Designing an antibody against a gp53-like tail fiber domain

The target is the putative tail fiber protein gp53-like C-terminal domain-containing protein from Fusobacterium mortiferum: MDNLIRINSDINTNILIKTGIFNSKVASGEENTIFFETPFPYKCIAVLVVDSGTSGVAITSWKIHATPTRTSFRAYYTNVQGNASSPYLTYLAIGY

The starting antibody Fv, numbered sequentially along each chain, is: VH: QVQLVQSGGEVKKPGASVKVSCKASGYPIEEGDISWVRQAPGQGLEWMGWIDPGDGETKYAQKVQGRVSMTIDTHTSTANMELRSLRSDDTAVYYCAKLKFYGYGYEGGYFIDVWGQGTTVTVSS VL: DVVMTQSPLSLPVTLGQPASISCRSSQSLLIGGGVNILSWFQQRPGQSPRRLIYKASNRDSGVPDRFSGSGSGTDFTLKISRVEAEDVGVYYCMQGLQEPLTFGGGTKVEIK

Modelled complex:
Amino acid sequence: MDNLIRINSDINTNILIKTGIFNSKVASGEENTIFFETPFPYKCIAVLVVDSGTSGVAITSWKIHATPTRTSFRAYYTNVQGNASSPYLTYLAIGY
Amino acid sequence: QVQLVQSGGEVKKPGASVKVSCKASGYPIEEGDISWVRQAPGQGLEWMGWIDPGDGETKYAQKVQGRVSMTIDTHTSTANMELRSLRSDDTAVYYCAKLKFYGYGYEGGYFIDVWGQGTTVTVSS
Amino acid sequence: DVVMTQSPLSLPVTLGQPASISCRSSQSLLIGGGVNILSWFQQRPGQSPRRLIYKASNRDSGVPDRFSGSGSGTDFTLKISRVEAEDVGVYYCMQGLQEPLTFGGGTKVEIK
Repeated sequence: MDNLIRINSDINTNILIKTGIFNSKVASGEENTIFFETPFPYKCIAVLVVDSGTSGVAITSWKIHATPTRTSFRAYYTNVQGNASSPYLTYLAIGY
Repeated sequence: QVQLVQSGGEVKKPGASVKVSCKASGYPIEEGDISWVRQAPGQGLEWMGWIDPGDGETKYAQKVQGRVSMTIDTHTSTANMELRSLRSDDTAVYYCAKLKFYGYGYEGGYFIDVWGQGTTVTVSS
Repeated sequence: DVVMTQSPLSLPVTLGQPASISCRSSQSLLIGGGVNILSWFQQRPGQSPRRLIYKASNRDSGVPDRFSGSGSGTDFTLKISRVEAEDVGVYYCMQGLQEPLTFGGGTKVEIK
């Protein structure tokens, strides 16, 4: 609670930031549901994602599908270079 | 075992409203959009619309636009469809269906993964 | 809207013989990666639809090997290699690429 960020004066609550790493276990193009460790109390406003694989063998592009929920967001990857078998994403989620 | 279980059949008079419920089990309802499809007696399948479980955003087929409301309650894992101002040609079996998305880059589309058992709505004049 | 056209509308078939159902879309259903956003459903009398085929050619779990899907872009075919009594019903194709989602008009398969 010491690091309060107010983004919208109409929201009389603290803004929360959640981060994580996710390892996909499905094929490219198939949708993943990525659950936050704990849900947002009210709403997830936005999620940003990036390919965070540790290998230079395959490069993926991640896209968020649909609106995030308090508990999760959905995303899928497309191979840009090579064929990833279990790629990683890193996410930054903002909500309240 | 992924399932969609719908509420029981109903008989309504013209001008009334009907609400059909669809309970999801075996998966988190957030994992896919819920679509509604109807089938008049002896006729084919007609898409009515869908709802995004994330923000409750809906898209409705033009034929029912203005008369239909779709909602999802993620706490009870239940989707609801309400059709108002019923007419005799709304007599049909109403199905809920779970959608599954497939994407490639910025392209993508939907497959129906699971169908509910159907709810017969009869509008008698 | 993407118009889905099935033929034939009625398909009487002798038990043990093959059946073939055509589905054409007014627009291409092909996206990147060679994937077609096209599904086939079976509806037995008095039942809800059941998915047979997705992505034009992928057989769903528990669907017998006698069912196969083929085609790409705008022209698709569902084949039953050897019709059985339980295959009686109406078959629908569906495109899921563009809203509204649209179905073919159906093909009624029946035993002569």

All structures and binding effects described here are computed predictions, not measurements.

1. The first mutant combines heavy-chain p.Glu31Lys, p.Gly54Leu and p.Tyr104Arg. Glu31 touches target Thr33 and Arg74, Gly54 grazes the target's Thr67–Thr69 loop, and Tyr104 rests on target Thr78. The mutant is a poorer predicted binder than the start, which remains the parent sequence. Leu54 reaches Arg74 and Arg104 keeps Thr78, but Lys31 has no steady partner. Heavy-chain Pro28 and Asp55 also lose contacts, suggesting a wider disturbance.

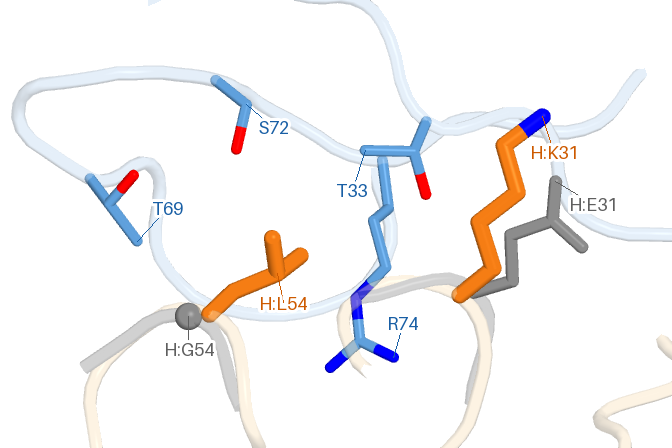
Heavy-chain p.Gly54Leu and p.Glu31Lys, with the old binder overlaid on the new pose: old side chains gray, new ones orange, and target Thr33, Thr69, Ser72 and Arg74 blue. Here and below, any dashes link polar atoms that lie close in one sampled model; the description keeps to bonds found in a majority of the models.

2. Heavy-chain p.Gly105Leu changes a CDR-H3 residue whose backbone hydrogen-bonds to target Tyr76 and Thr78. This is a better predicted binder and becomes the parent sequence. Leucine keeps those bonds and settles against target Thr60 and Thr78, probably burying strand surface that glycine leaves uncovered.

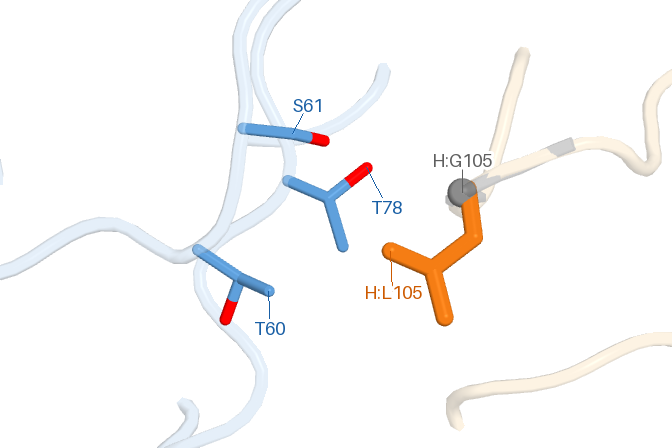
Heavy-chain p.Gly105Leu with target Thr60, Ser61 and Thr78.

3. Next come heavy-chain p.Pro28Ser and p.Tyr106Asp. Pro28 lies against target Phe35, while Tyr106 now has no steady partner. The mutant is expected to be a stronger binder, and both mutations carry forward. Ser28 retains Phe35, and Asp106 brushes target Lys63. Charge attraction may help, though neither mutation is tested alone.

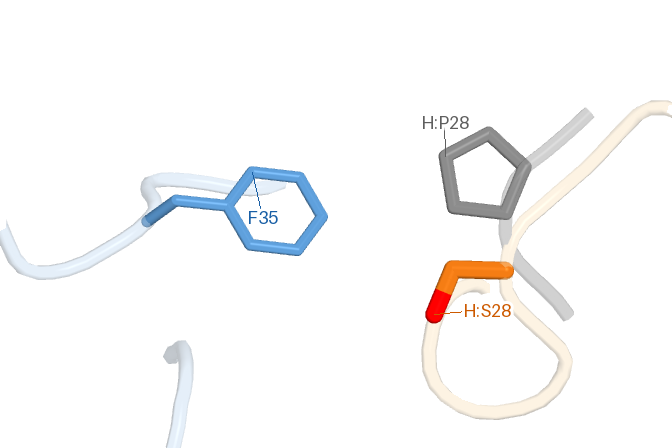
Heavy-chain p.Pro28Ser with target Phe35.

4. Heavy-chain p.Asp55Trp, p.Asp106Glu and p.Glu107Pro arrive together. Asp55 hydrogen-bonds to target Thr67, while Asp106 and Glu107 skim target Lys63 and Tyr76, respectively. The result is a poorer predicted binder than the parent sequence. Trp55 spreads over target Lys43, Ile45, Thr67 and Pro68, Glu106 forms a salt bridge with Lys63, and Pro107 has no lasting contact. These richer contacts do not explain the outcome; proline may strain the loop.

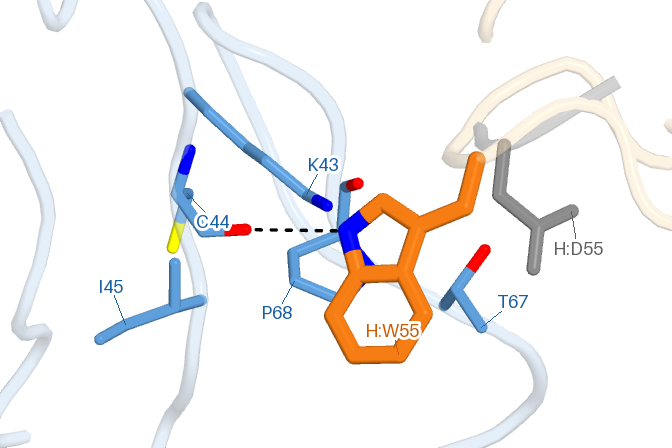
Heavy-chain p.Asp55Trp with target Lys43, Cys44, Ile45, Thr67 and Pro68.

5. Heavy-chain p.Leu105Ser replaces the side chain covering target Thr60 and Thr78. A weaker binder is expected, so leucine stays. Serine preserves the backbone hydrogen bonds but loses the packing, which points to leucine's nonpolar bulk as the useful feature.

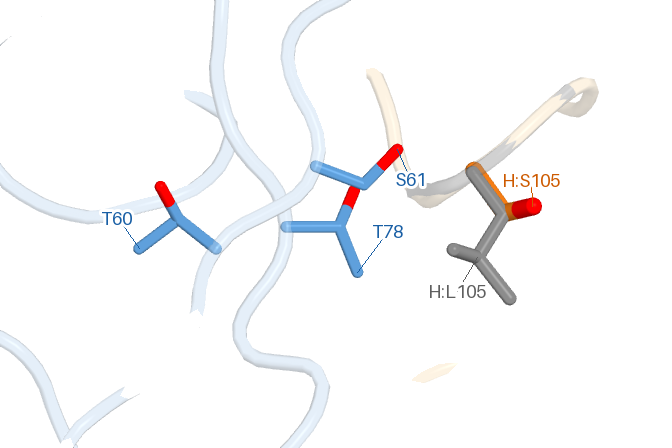
Heavy-chain p.Leu105Ser with target Thr60, Ser61 and Thr78.

6. This mutant carries heavy-chain p.Asp55Pro, p.Lys100Arg and p.Tyr104Leu. Asp55 hydrogen-bonds to target Thr67, Lys100 pairs with target Glu30, and Tyr104 leans on target Thr78. It is a much poorer predicted binder. Pro55 and Leu104 still touch their partners, but the Thr67 bond is gone and Arg100 only grazes Glu30. Losing both a hydrogen bond and a salt bridge plausibly contributes.

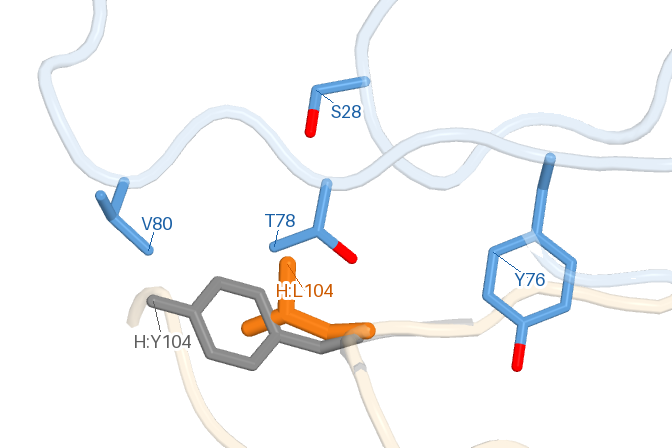
Heavy-chain p.Tyr104Leu with target Ser28, Tyr76, Thr78 and Val80.

7. Heavy-chain p.Pro53Val, p.Tyr102Met and p.Glu107Pro follow. Tyr102 lies along target Gly29 and Glu30 and bonds to the backbone of target Ser28; the other two make only glancing contacts. The mutant is expected to be a much weaker binder. Met102 keeps the packing but not the bond. Heavy-chain Tyr104 gains a bond to target Asn79, while Leu105 loses its hold on target Tyr76 and Thr78, suggesting that CDR-H3 shifts.

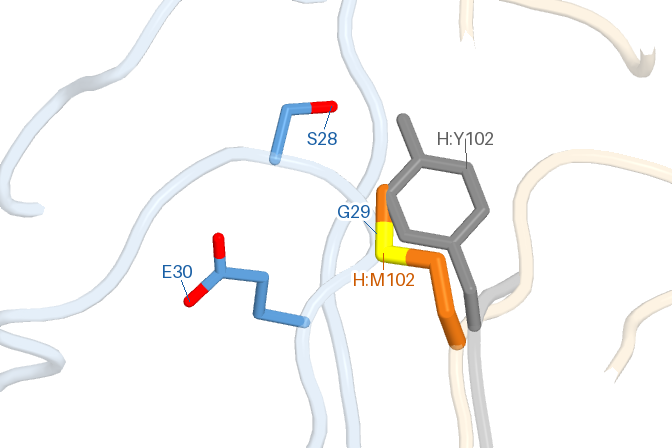
Heavy-chain p.Tyr102Met with target Ser28, Gly29 and Glu30.

8. Here the mutations are heavy-chain p.Glu30Tyr, p.Gly54Tyr and p.Tyr110Leu. Glu30 hydrogen-bonds to target Thr69 and Thr71, Gly54 skims the same loop, and Tyr110 bonds to target His65. They make a far poorer predicted binder. Tyr54 engages target Thr69 and Arg74, but Tyr30 hardly reaches the surface and Leu110 lets go. The new contacts apparently cannot repay the lost hydrogen bonds.

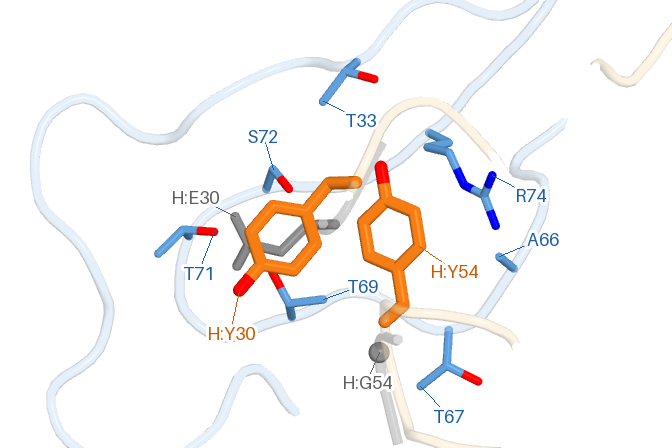
Heavy-chain p.Gly54Tyr and p.Glu30Tyr with target residues including Thr69, Thr71 and Arg74.

9. Heavy-chain p.Phe101Leu swaps a ring that sits against target His65 and Tyr76. The mutant is a poorer predicted binder. Leucine touches both and adds target Glu31, so the difference probably lies in how well a flat ring fits these aromatic neighbors.

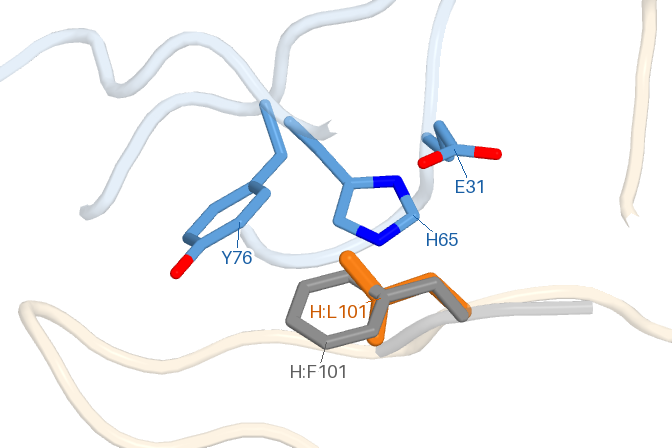
Heavy-chain p.Phe101Leu with target Glu31, His65 and Tyr76.

10. Heavy-chain p.Gly103Gln alters a residue bonded backbone to backbone with target Gly29. This is expected to be a far weaker binder. Gln103 keeps that bond and adds one to target Tyr76, but heavy-chain Tyr102, Leu105 and Tyr110 lose hydrogen bonds. Making room for a side chain seems to displace the loop.

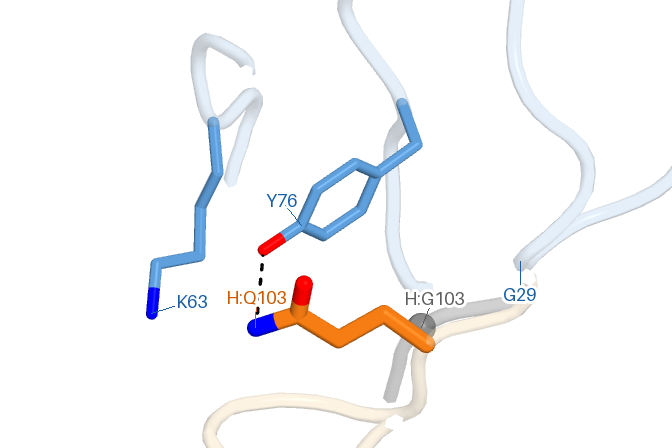
Heavy-chain p.Gly103Gln with target Gly29, Lys63 and Tyr76.

11. Heavy-chain p.Asp33Glu and p.Gly103Ile change the salt-bridge partner of target Arg74 and the backbone partner of target Gly29. The pair gives a much poorer predicted binder. Both interactions survive, Glu33 bonds to target His65, and Ile103 meets target Tyr76. As with glutamine, however, heavy-chain Tyr102 and Leu105 lose hydrogen bonds, again suggesting crowding at position 103.

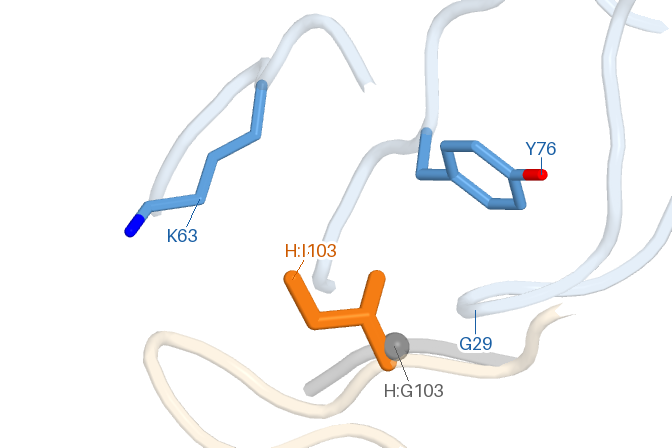
Heavy-chain p.Gly103Ile with target Gly29, Lys63 and Tyr76.

12. Heavy-chain p.Tyr104Ile comes with p.Asp106Tyr. Tyr104 rests on target Thr78, and Asp106 lies near target Lys63. A much weaker binder is expected. Ile104 makes only faint contact, Tyr106 finds no steady partner, and heavy-chain Leu105 slips off target Thr60. Looser packing is a likely cause.

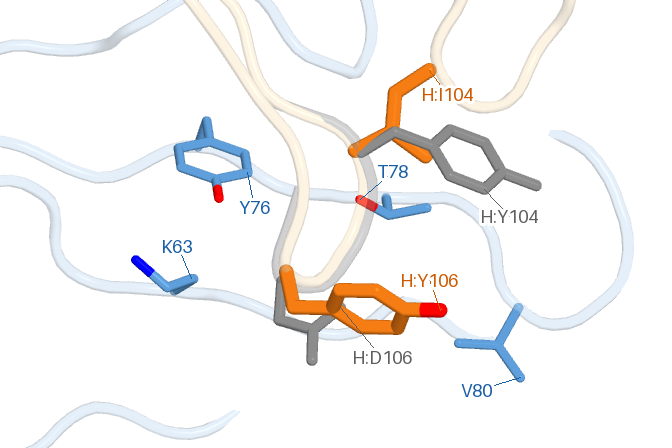
Heavy-chain p.Tyr104Ile and p.Asp106Tyr with target Lys63, Tyr76, Thr78 and Val80.

13. This mutant joins heavy-chain p.Gly32Ala, p.Pro53Trp and p.Tyr110Phe. Gly32 and Pro53 brush target Arg74, while Tyr110 hydrogen-bonds to target His65. It is a poorer predicted binder. Trp53 takes over packing against target Thr69 from heavy-chain Glu30, and Phe110 scarcely touches His65. The missing tyrosine hydroxyl may matter, although its effect is not isolated.

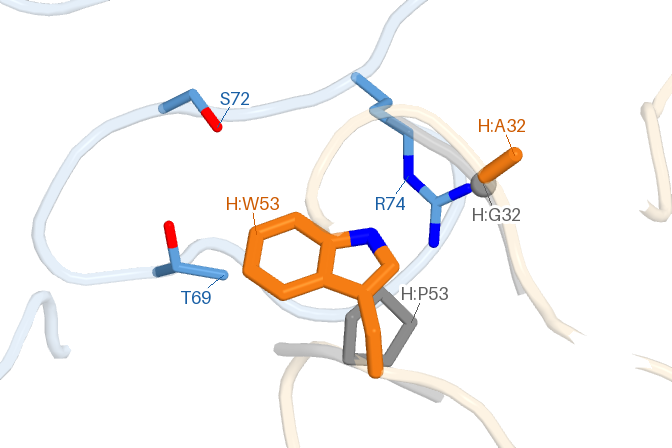
Heavy-chain p.Pro53Trp and p.Gly32Ala with target Thr69, Ser72 and Arg74.

14. Heavy-chain p.Ser28Ile, p.Gly32Ser and p.Asp52Glu are next. Ser28 touches target Phe35, Gly32 grazes target Arg74, and Asp52 bonds to target Thr67 while pairing with Arg74. This better predicted binder becomes the parent sequence. Ile28 offers Phe35 a larger nonpolar surface, and Ser32 changes little. Glu52 gives up the salt bridge but meets target Ala66 and bonds to both backbone and side chain of Thr67, while heavy-chain Asp55 loses its bond there. Either Ile28 or Glu52 could account for the gain.

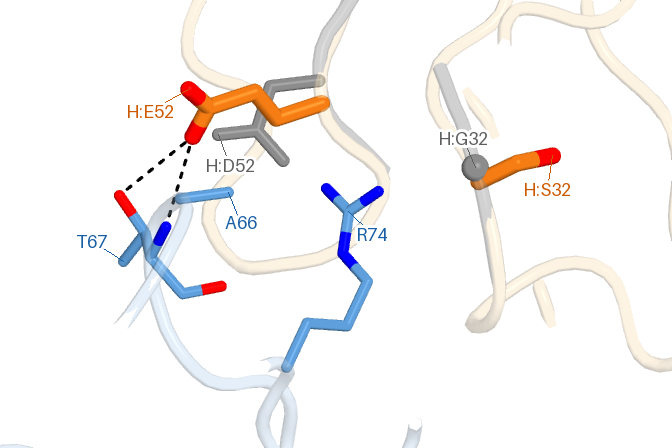
Heavy-chain p.Asp52Glu and p.Gly32Ser with target Ala66, Thr67 and Arg74.

15. Heavy-chain p.Tyr104Lys and p.Leu105Ile change neighbors that both lie against target Thr78. The mutant is expected to be a much weaker binder than the new parent sequence. Lys104 bonds to target Ser28 and Tyr76. Ile105 loses target Thr60 and trades its backbone bonds for one to target Lys63, so the loop probably sits in a less favorable position.

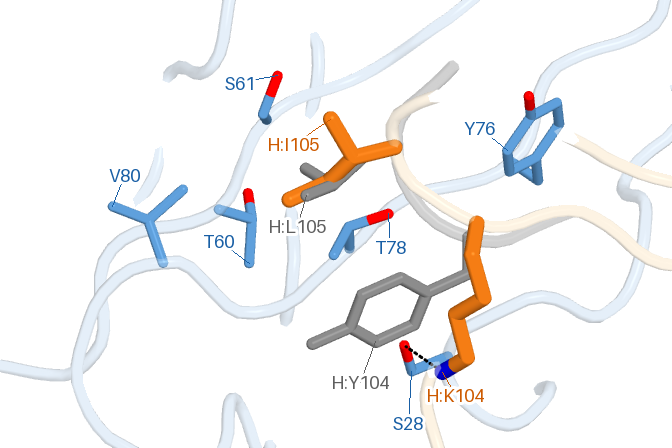
Heavy-chain p.Leu105Ile and p.Tyr104Lys with target residues including Ser28, Thr60, Tyr76 and Thr78.

16. Heavy-chain p.Tyr104Thr and p.Asp106Ile replace the ring on target Thr78 and the acid near target Lys63. The outcome is a poorer predicted binder. The Thr104 backbone bonds to target Tyr76, and heavy-chain Leu105 switches its backbone bonding from Tyr76 and Thr78 to Lys63. A similar loop slippage may be responsible.

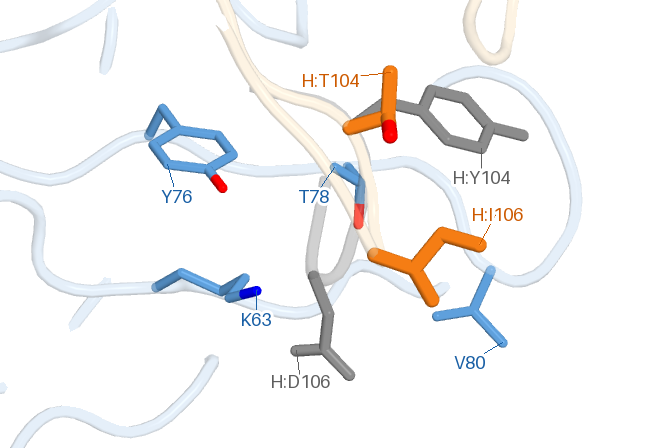
Heavy-chain p.Tyr104Thr and p.Asp106Ile with target Lys63, Tyr76, Thr78 and Val80.

17. Heavy-chain p.Asp33Leu is paired with p.Glu57Arg. Asp33 forms a salt bridge with target Arg74, and Glu57 skims target Thr67. The mutant is expected to be a weaker binder. Leu33 hardly touches Arg74, and heavy-chain Glu52 leaves Thr67 to pair with the arginine, while Arg57 and Asp55 bond to Thr67 instead. The rearrangement suggests that Arg74 favors an acidic partner.

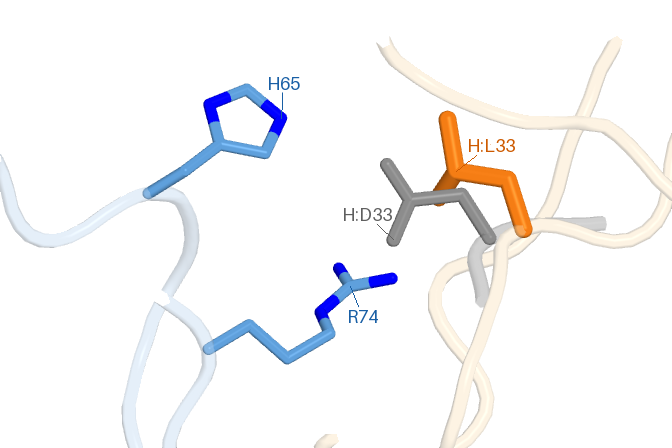
Heavy-chain p.Asp33Leu with target His65 and Arg74.

The best design is mutant 14, a much better predicted binder than the start, with a confidently modelled interface. It carries heavy-chain p.Pro28Ile, p.Gly32Ser, p.Asp52Glu, p.Gly105Leu and p.Tyr106Asp.

Its sequence is: VH: QVQLVQSGGEVKKPGASVKVSCKASGYIIEESDISWVRQAPGQGLEWMGWIEPGDGETKYAQKVQGRVSMTIDTHTSTANMELRSLRSDDTAVYYCAKLKFYGYLDEGGYFIDVWGQGTTVTVSS VL: DVVMTQSPLSLPVTLGQPASISCRSSQSLLIGGGVNILSWFQQRPGQSPRRLIYKASNRDSGVPDRFSGSGSGTDFTLKISRVEAEDVGVYYCMQGLQEPLTFGGGTKVEIK

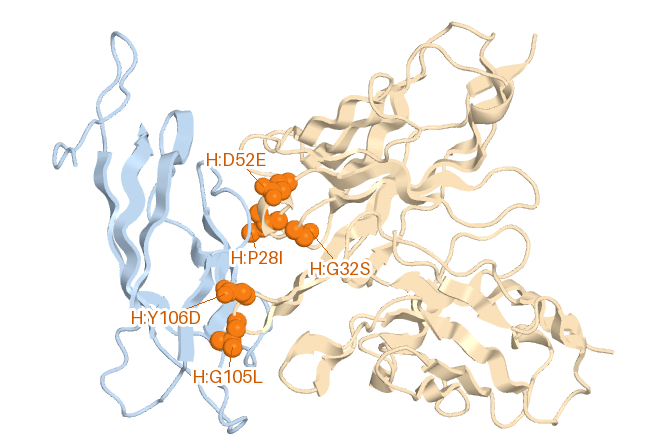
The final complex, with the target pale blue, the binder pale orange and side chains that differ from the start as orange spheres.

Against this target, the predictions favor a heavy-chain CDR-H3 that adds packing while keeping its backbone hydrogen bonds. Single mutations support an aromatic Phe101 against target His65 and Tyr76, a bare Gly103 beside target Gly29, and a nonpolar Leu105 over target Thr60 and Thr78. Combined mutations suggest, less firmly, keeping heavy-chain Tyr102, Tyr104 and Tyr110.

Around that loop, the favored design uses acids: heavy-chain Glu30 for target Thr69 and Thr71, Asp33 for target Arg74, and Glu52 for target Thr67. Heavy-chain Ile28 covers target Phe35, and light-chain Lys55 pairs with target Glu30. The predictions argue against bulk at heavy-chain position 103, and against new contacts that come at the cost of CDR-H3's existing hydrogen bonds.